Client: The target is a hemerythrin-like domain-containing protein from the Sinorhizobium/Ensifer group.

Target sequence: MQQQFSEHHELGQAYRELLSLCDRLETLADSIPRRIDLTSCRVIMTELPEKLRRVHALEEKILFPAVEDRRATDDRDALIARLRAEHDQDERAAAELVHVLKAVLDNRASLSWDAIGYMLRGFFETVRRHVATERLLLWRHA

Starting nanobody: QVQLQESGGGLVQAGGSLRLSCAASGSTISDNIVGWYRQAPGKQREFVAISFSVGTAYAGSVKGRFTISRDNAKNTVYLQMNSLEPEDTAVYYCNVMKVSSDYWGQGTQVTVSA

Modelled complex:
Amino acid sequence: MQQQFSEHHELGQAYRELLSLCDRLETLADSIPRRIDLTSCRVIMTELPEKLRRVHALEEKILFPAVEDRRATDDRDALIARLRAEHDQDERAAAELVHVLKAVLDNRASLSWDAIGYMLRGFFETVRRHVATERLLLWRHA
Amino acid sequence: QVQLQESGGGLVQAGGSLRLSCAASGSTISDNIVGWYRQAPGKQREFVAISFSVGTAYAGSVKGRFTISRDNAKNTVYLQMNSLEPEDTAVYYCNVMKVSSDYWGQGTQVTVSA
């Protein structure tokens, strides 16, 4: 009981930190190509993969078991498979984004600024949606 | 090394459709950012479409008319172009972004006549 409350609090904090990075991503997307905040680029590159993996690890530890306890077996397995696939996809997207930002900082990016902007927006919009959905699942099942 | 070969370009009347293909060899591209760019004579190369892990995106001038897609089993990227206009006339290039380098095809000419 006490460990479950601590873990739910930890996941809530991890969500806030990840959403804060989404806010940085949005600011970056709004400012290119006119202005590139190099500090924000470095913060995103350093923190985004770690913060995302931490959210996913906590969700797999806390949310997936709670979903398994409350659903019919076939429906439960399909939902967990979808959530795991989303985690894998989001982690690949984060790696893609870090790679692109590194290329930008090294003055070797071949993608257009339009393409970079669309990637940034696609990423933070997707993560925000996933966090909102998974917080709702957590409240319903845990 | 990734080698990219575009095909499917040609001459088409306005309002027509074409499907471009970009076959990749030397490495799989399923986990990579892929895209299409185009260059009209005397102009800079411009963004057309990209496909990345969480979605696709299009330049405003082609949104709703063009669709990027992949067939991972064939290691191929496509650009379906519908409702073509004379201003879509350009050489179209596919692009694959790898960790160490970006790769470009040689291009395929698309010409849209009035």

Consultant: Every structure and every shift in binding discussed here is a computational prediction, unconfirmed by measurement.

Client: The binder's Ser53, in CDR2, lies against target Arg92 and Ala93, hydrogen-bonding to Gln89 and Glu96 through its backbone and to Glu96 through its hydroxyl. What does Ser53Ile do?

Consultant: It is predicted to be deleterious. No reliable pose emerges, perhaps because isoleucine cannot replace the hydroxyl's bond.

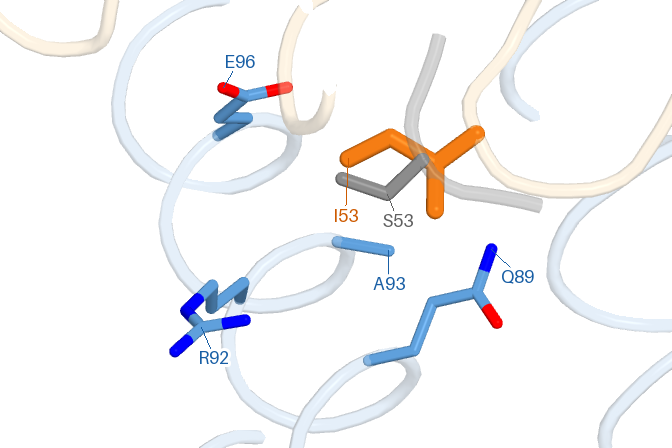
Ser53Ile near target Gln89, Arg92, Ala93 and Glu96, with the old side chain gray, the new one orange and target residues blue. In every panel, a dashed line is a polar contact in that particular model; the text follows the consensus of the predictions, so the two can differ.

Client: In CDR3, Met97 touches target His99, Val100 and Leu111, while the binder's Lys98 backbone bonds to that histidine. What about Met97Arg/Lys98Leu?

Consultant: The pair is predicted to be neutral and is not kept. Arg97 bonds to target Ser110 and still meets Leu111, while Leu98 makes no lasting contact. The new bond may offset the losses.

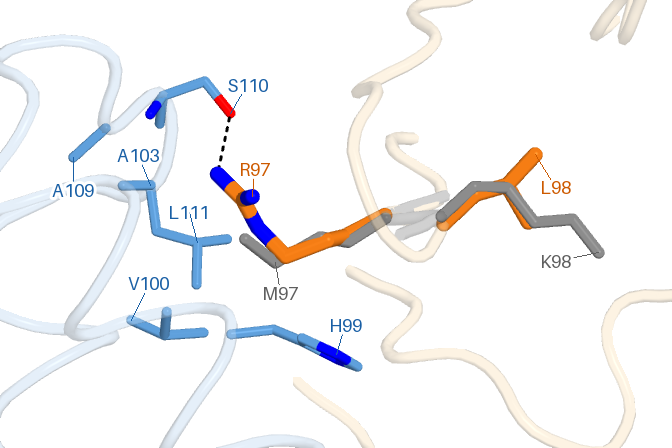
Met97Arg/Lys98Leu with target His99, Val100, Ser110 and Leu111.

Client: And Ala57Glu, where the CDR2 alanine rests on target Tyr118?

Consultant: That candidate ranks lower. Its placement is uncertain, but a longer, charged side chain may fit badly against the ring.

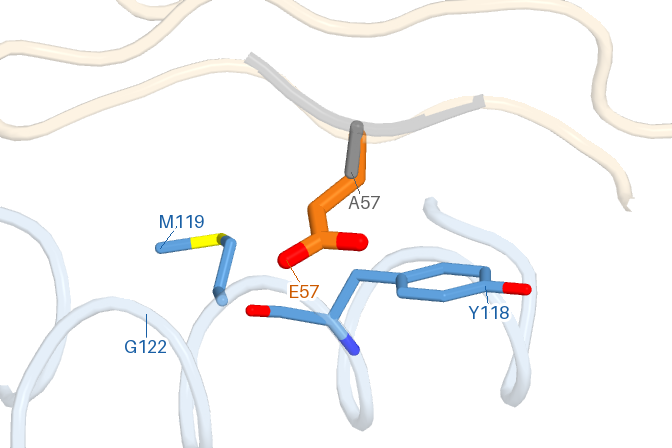
Ala57Glu laid onto the earlier design's pose, beside target Tyr118, Met119 and Gly122.

Client: Phe52Leu/Asp102Ile changes a CDR2 ring touching target Met119 and Gly122, and a CDR3 aspartate bonded to target Ser110. How does it fare?

Consultant: It is a poorer predicted binder. There is no dependable pose, and neither change can be blamed separately.

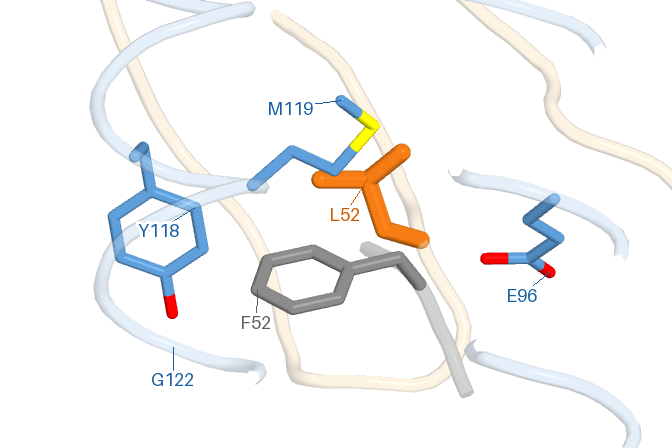
Phe52Leu with target Glu96, Tyr118, Met119 and Gly122.

Client: Ile50 in CDR2 touches target Ala115. What happens with Ile50Phe?

Consultant: The modelled interaction gets weaker. The new contacts are unclear, though a rigid ring may be hard to accommodate here.

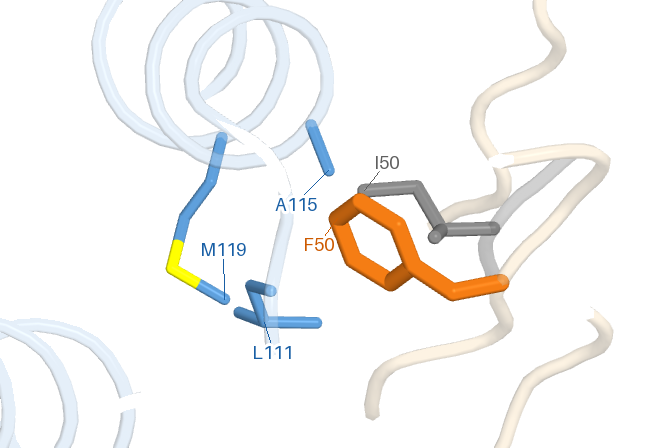
Ile50Phe beside target Leu111, Ala115 and Met119.

Client: What about Phe52Ser, at the ring lying on target Met119 and Gly122?

Consultant: A predicted loss, with no convincing pose. Small, polar serine probably cannot replace the ring's hydrophobic packing.

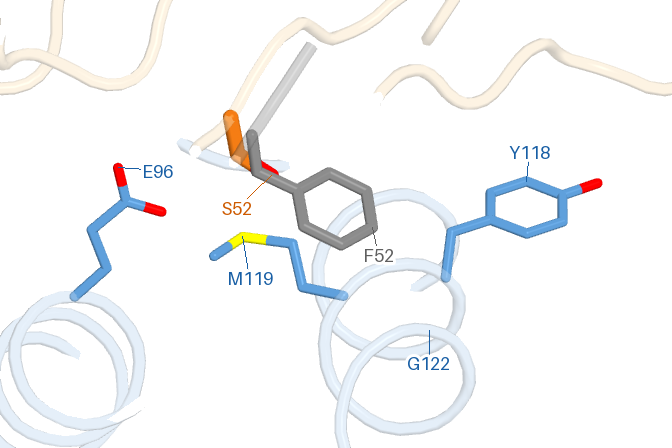
Phe52Ser near target Glu96, Tyr118, Met119 and Gly122.

Client: Val99 in CDR3 meets target His99 through packing and a backbone hydrogen bond. How does Val99Ser compare?

Consultant: It ranks lower, so the starting nanobody remains the working design. The geometry is unresolved, but the histidine may prefer a larger, less polar neighbor.

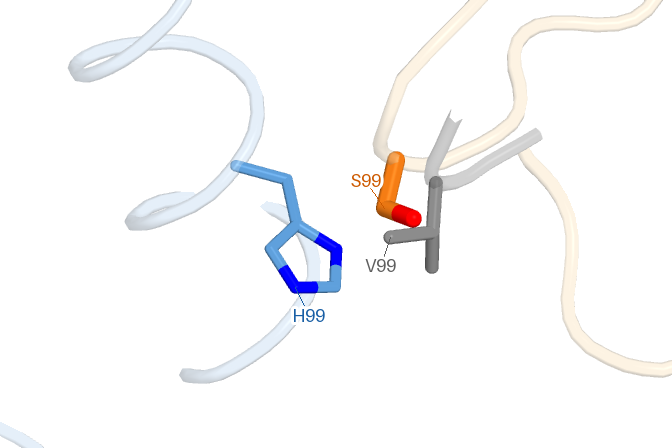
Val99Ser beside target His99.

Client: Asp102 touches and hydrogen-bonds to target Ser110. What does Asp102Gly do?

Consultant: It brings a large predicted gain and becomes the working design. Gly102 only grazes Ser110. Binder Ile33 and Ile50 now reach target Leu111, and framework Tyr37 settles against target Ser112, while Ile50 leaves target Ala115 and binder Met97 leaves target His99. Removing bulk and charge may let the surfaces seat better, outweighing the lost bond.

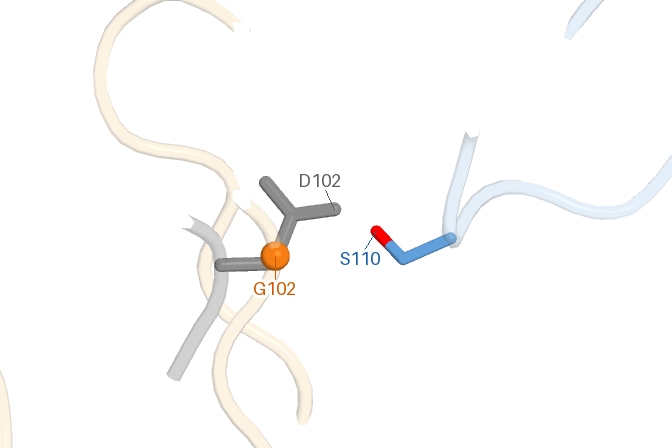
Asp102Gly beside target Ser110.

Client: With Ile50 now on target Leu111 and Val99 on target His99, what about Ile50Met/Val99Phe?

Consultant: The modelled interaction gets stronger, and both changes carry forward. Met50 contacts target Ala115, Phe99 lies against the histidine, and binder Val54 gains target Gly122. Methionine's flexibility and phenylalanine's broad face could each help, but this candidate doesn't separate them.

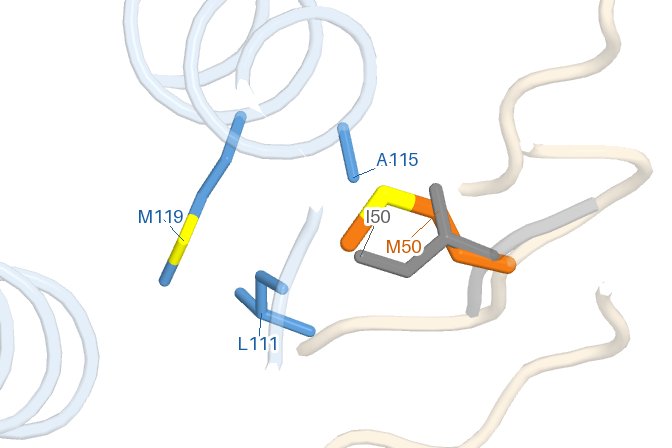
Ile50Met with target Leu111, Ala115 and Met119.

Client: And Gly102Met, where glycine just brushes target Serine 110?

Consultant: It ranks far lower. Met102 contacts target Ser110 and Leu111, but binder Ile33 loses Leu111 and binder Ser100 loses its bond to the target's His99 backbone. Despite new CDR2 contacts, bulk here seems to push the binder out of position.

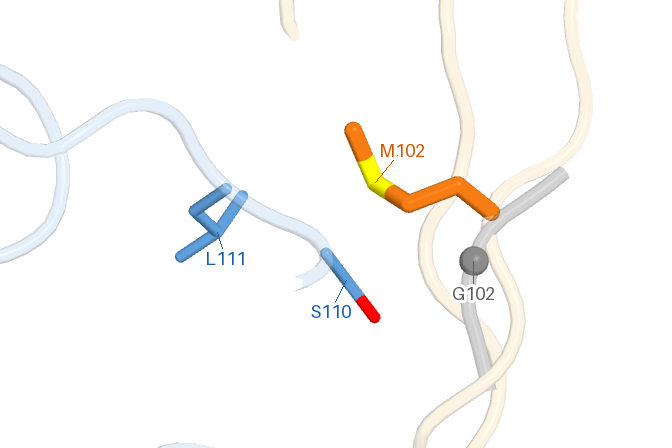
Gly102Met near target Ser110 and Leu111.

Client: The binder's Phe99 sits against target His99. What does Phe99Tyr give?

Consultant: It is predicted to be neutral. Tyrosine keeps the contact, and its hydroxyl apparently adds little.

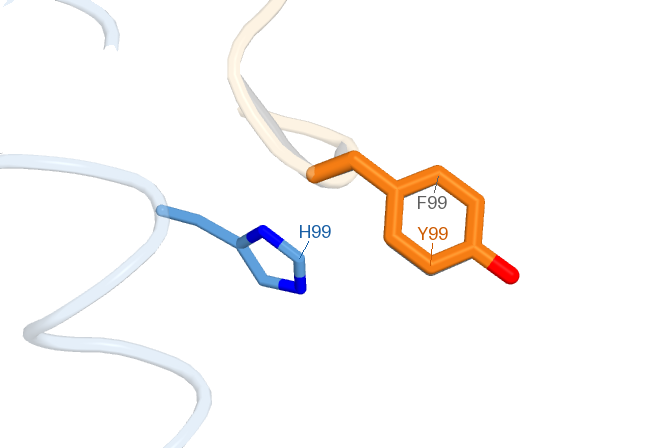
Phe99Tyr beside target His99.

Client: And Phe99Leu, at that same histidine contact?

Consultant: It ranks about level, so Phe99 stays. Leucine also reaches the histidine, suggesting that sufficient nonpolar surface matters more than aromaticity.

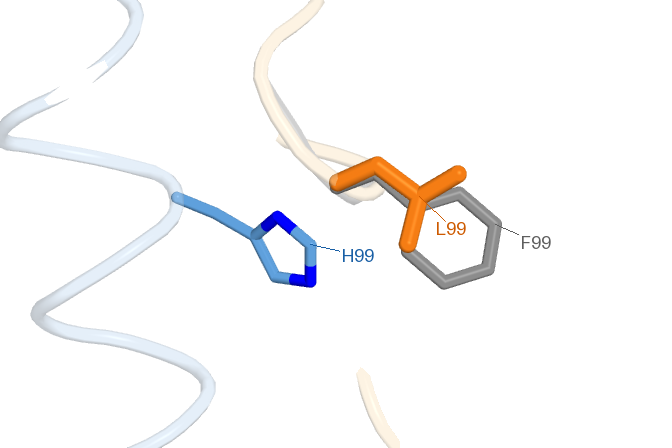
Phe99Leu beside target His99.

Client: Val54 in CDR2 touches target Gly122 and Thr126. How does Val54Leu fare?

Consultant: It is a better predicted binder and becomes the working design. Leu54 instead meets target Gln89, Ala93 and Phe123, its extra reach probably helping it bridge two helical stretches. Binder Met50 also gains target Met119, and binder Asn95 bonds to target Ser110.

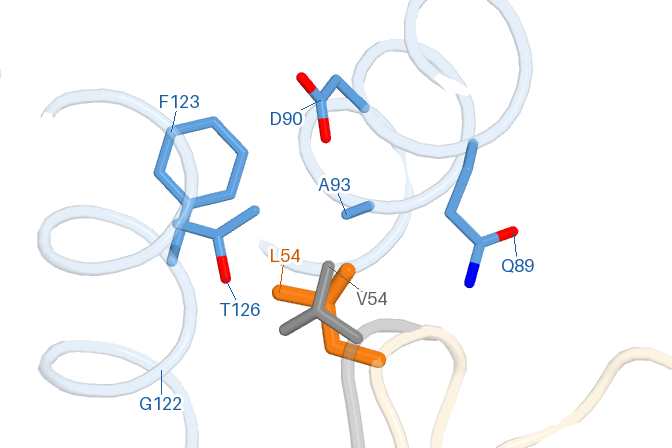
Val54Leu among target Gln89, Asp90, Ala93, Gly122, Phe123 and Thr126.

Client: Phe99 contacts target His99, while the binder's Ser100 bonds to that residue's backbone and touches target Ala103. What about Phe99Val/Ser100Ala?

Consultant: Together they are predicted to be deleterious. Val99 hardly reaches the histidine. Ala100 keeps Ala103 and gains a backbone bond with target Arg108, but lacks serine's hydroxyl bond. Either loss could be responsible.

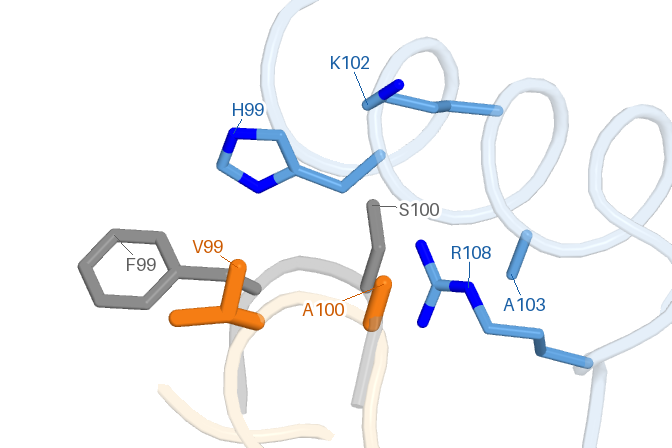
Phe99Val/Ser100Ala with target His99, Lys102, Ala103 and Arg108.

Client: Ile33Leu/Ser100Asn changes that same serine and the CDR1 isoleucine touching target Glu96, Leu111 and Met119. What follows?

Consultant: A large predicted loss. Leu33 keeps Glu96 and Met119 but misses Leu111. Asn100 stays on target Ala103 and bonds to Arg108 instead of His99. The altered packing, the exchanged bond or both may be at fault.

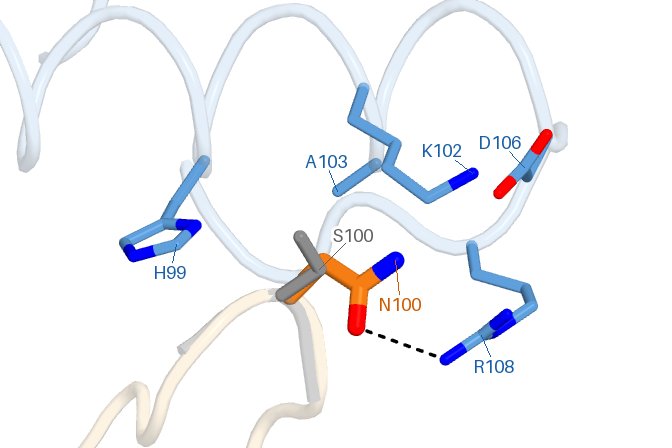
Ser100Asn near target His99, Lys102, Ala103, Asp106 and Arg108.

Client: Tyr58 in CDR2 bonds through its backbone to target Tyr118. What does Tyr58Ile do?

Consultant: Predicted binding is essentially unchanged, and tyrosine stays. The bond survives, as expected of one needing no side chain, although binder Asn95 loses its bond to target Ser110.

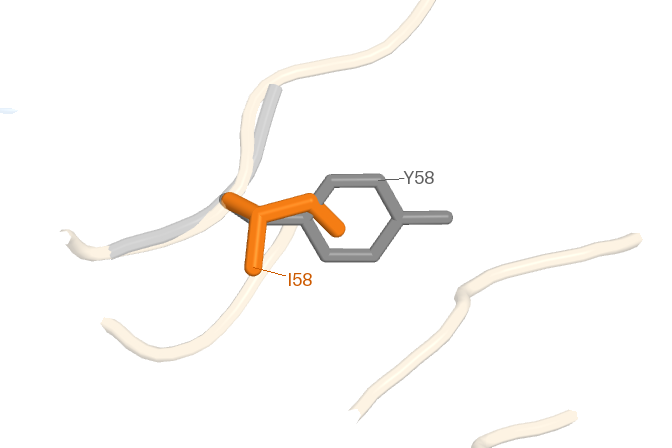
Tyr58Ile, with no target residue close enough to be drawn.

Client: Met50 lies against target Ala115, Tyr118 and Met119. What about Met50Phe?

Consultant: The modelled interaction weakens. Phe50 touches the same residues, so its contacts alone don't explain this. Binder Ser53 loses target Ala93, hinting that the rigid ring displaces CDR2.

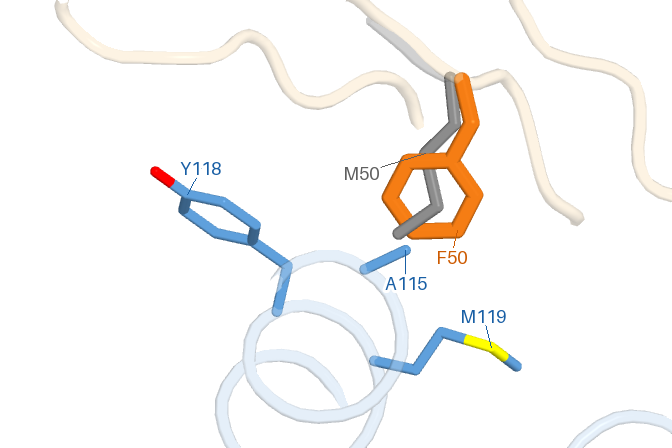
Met50Phe with target Ala115, Tyr118 and Met119.

Client: Which design ranks highest overall?

Consultant: The one carrying Ile50Met/Val54Leu/Val99Phe/Asp102Gly. It is a far better predicted binder than the start, with a confidently modelled interface.

Final sequence: QVQLQESGGGLVQAGGSLRLSCAASGSTISDNIVGWYRQAPGKQREFVAMSFSLGTAYAGSVKGRFTISRDNAKNTVYLQMNSLEPEDTAVYYCNVMKFSSGYWGQGTQVTVSA

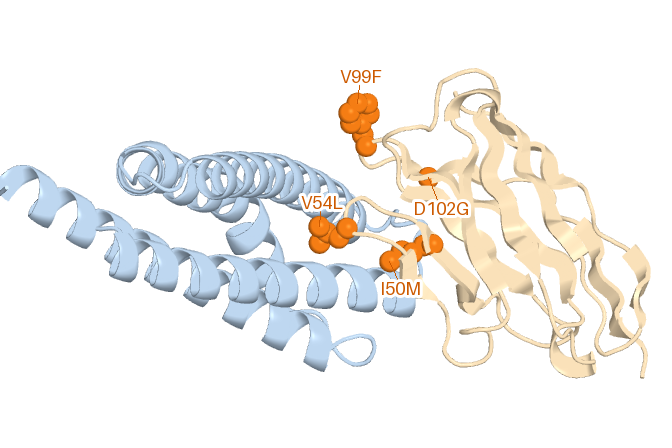
The final complex, target pale blue and binder pale orange, with side chains that differ from the start as orange spheres.

Client: What does this target want from a binder?

Consultant: The predictions favor hydrophobic packing across its helices. Binder Ile33, Phe47, Met50, Phe52 and Ala57 cover the patch around target Ala115, Tyr118 and Met119, while binder Leu54 reaches target Ala93 and Phe123. At binder position 99, phenylalanine, tyrosine or leucine suits target His99.

They also favor keeping the binder's serines: Ser53 for target Glu96 and, less certainly because it changes only in pairs, Ser100 for the target's His99 backbone. The largest predicted gain comes from glycine at 102, facing the target's Ser110 loop.

On the binder, the predictions argue against bulk at 102, phenylalanine at 50, isoleucine at 53, glutamate at 57 and serine at 52 or 99. An added contact seems worth little if it unsettles the rest of the interface.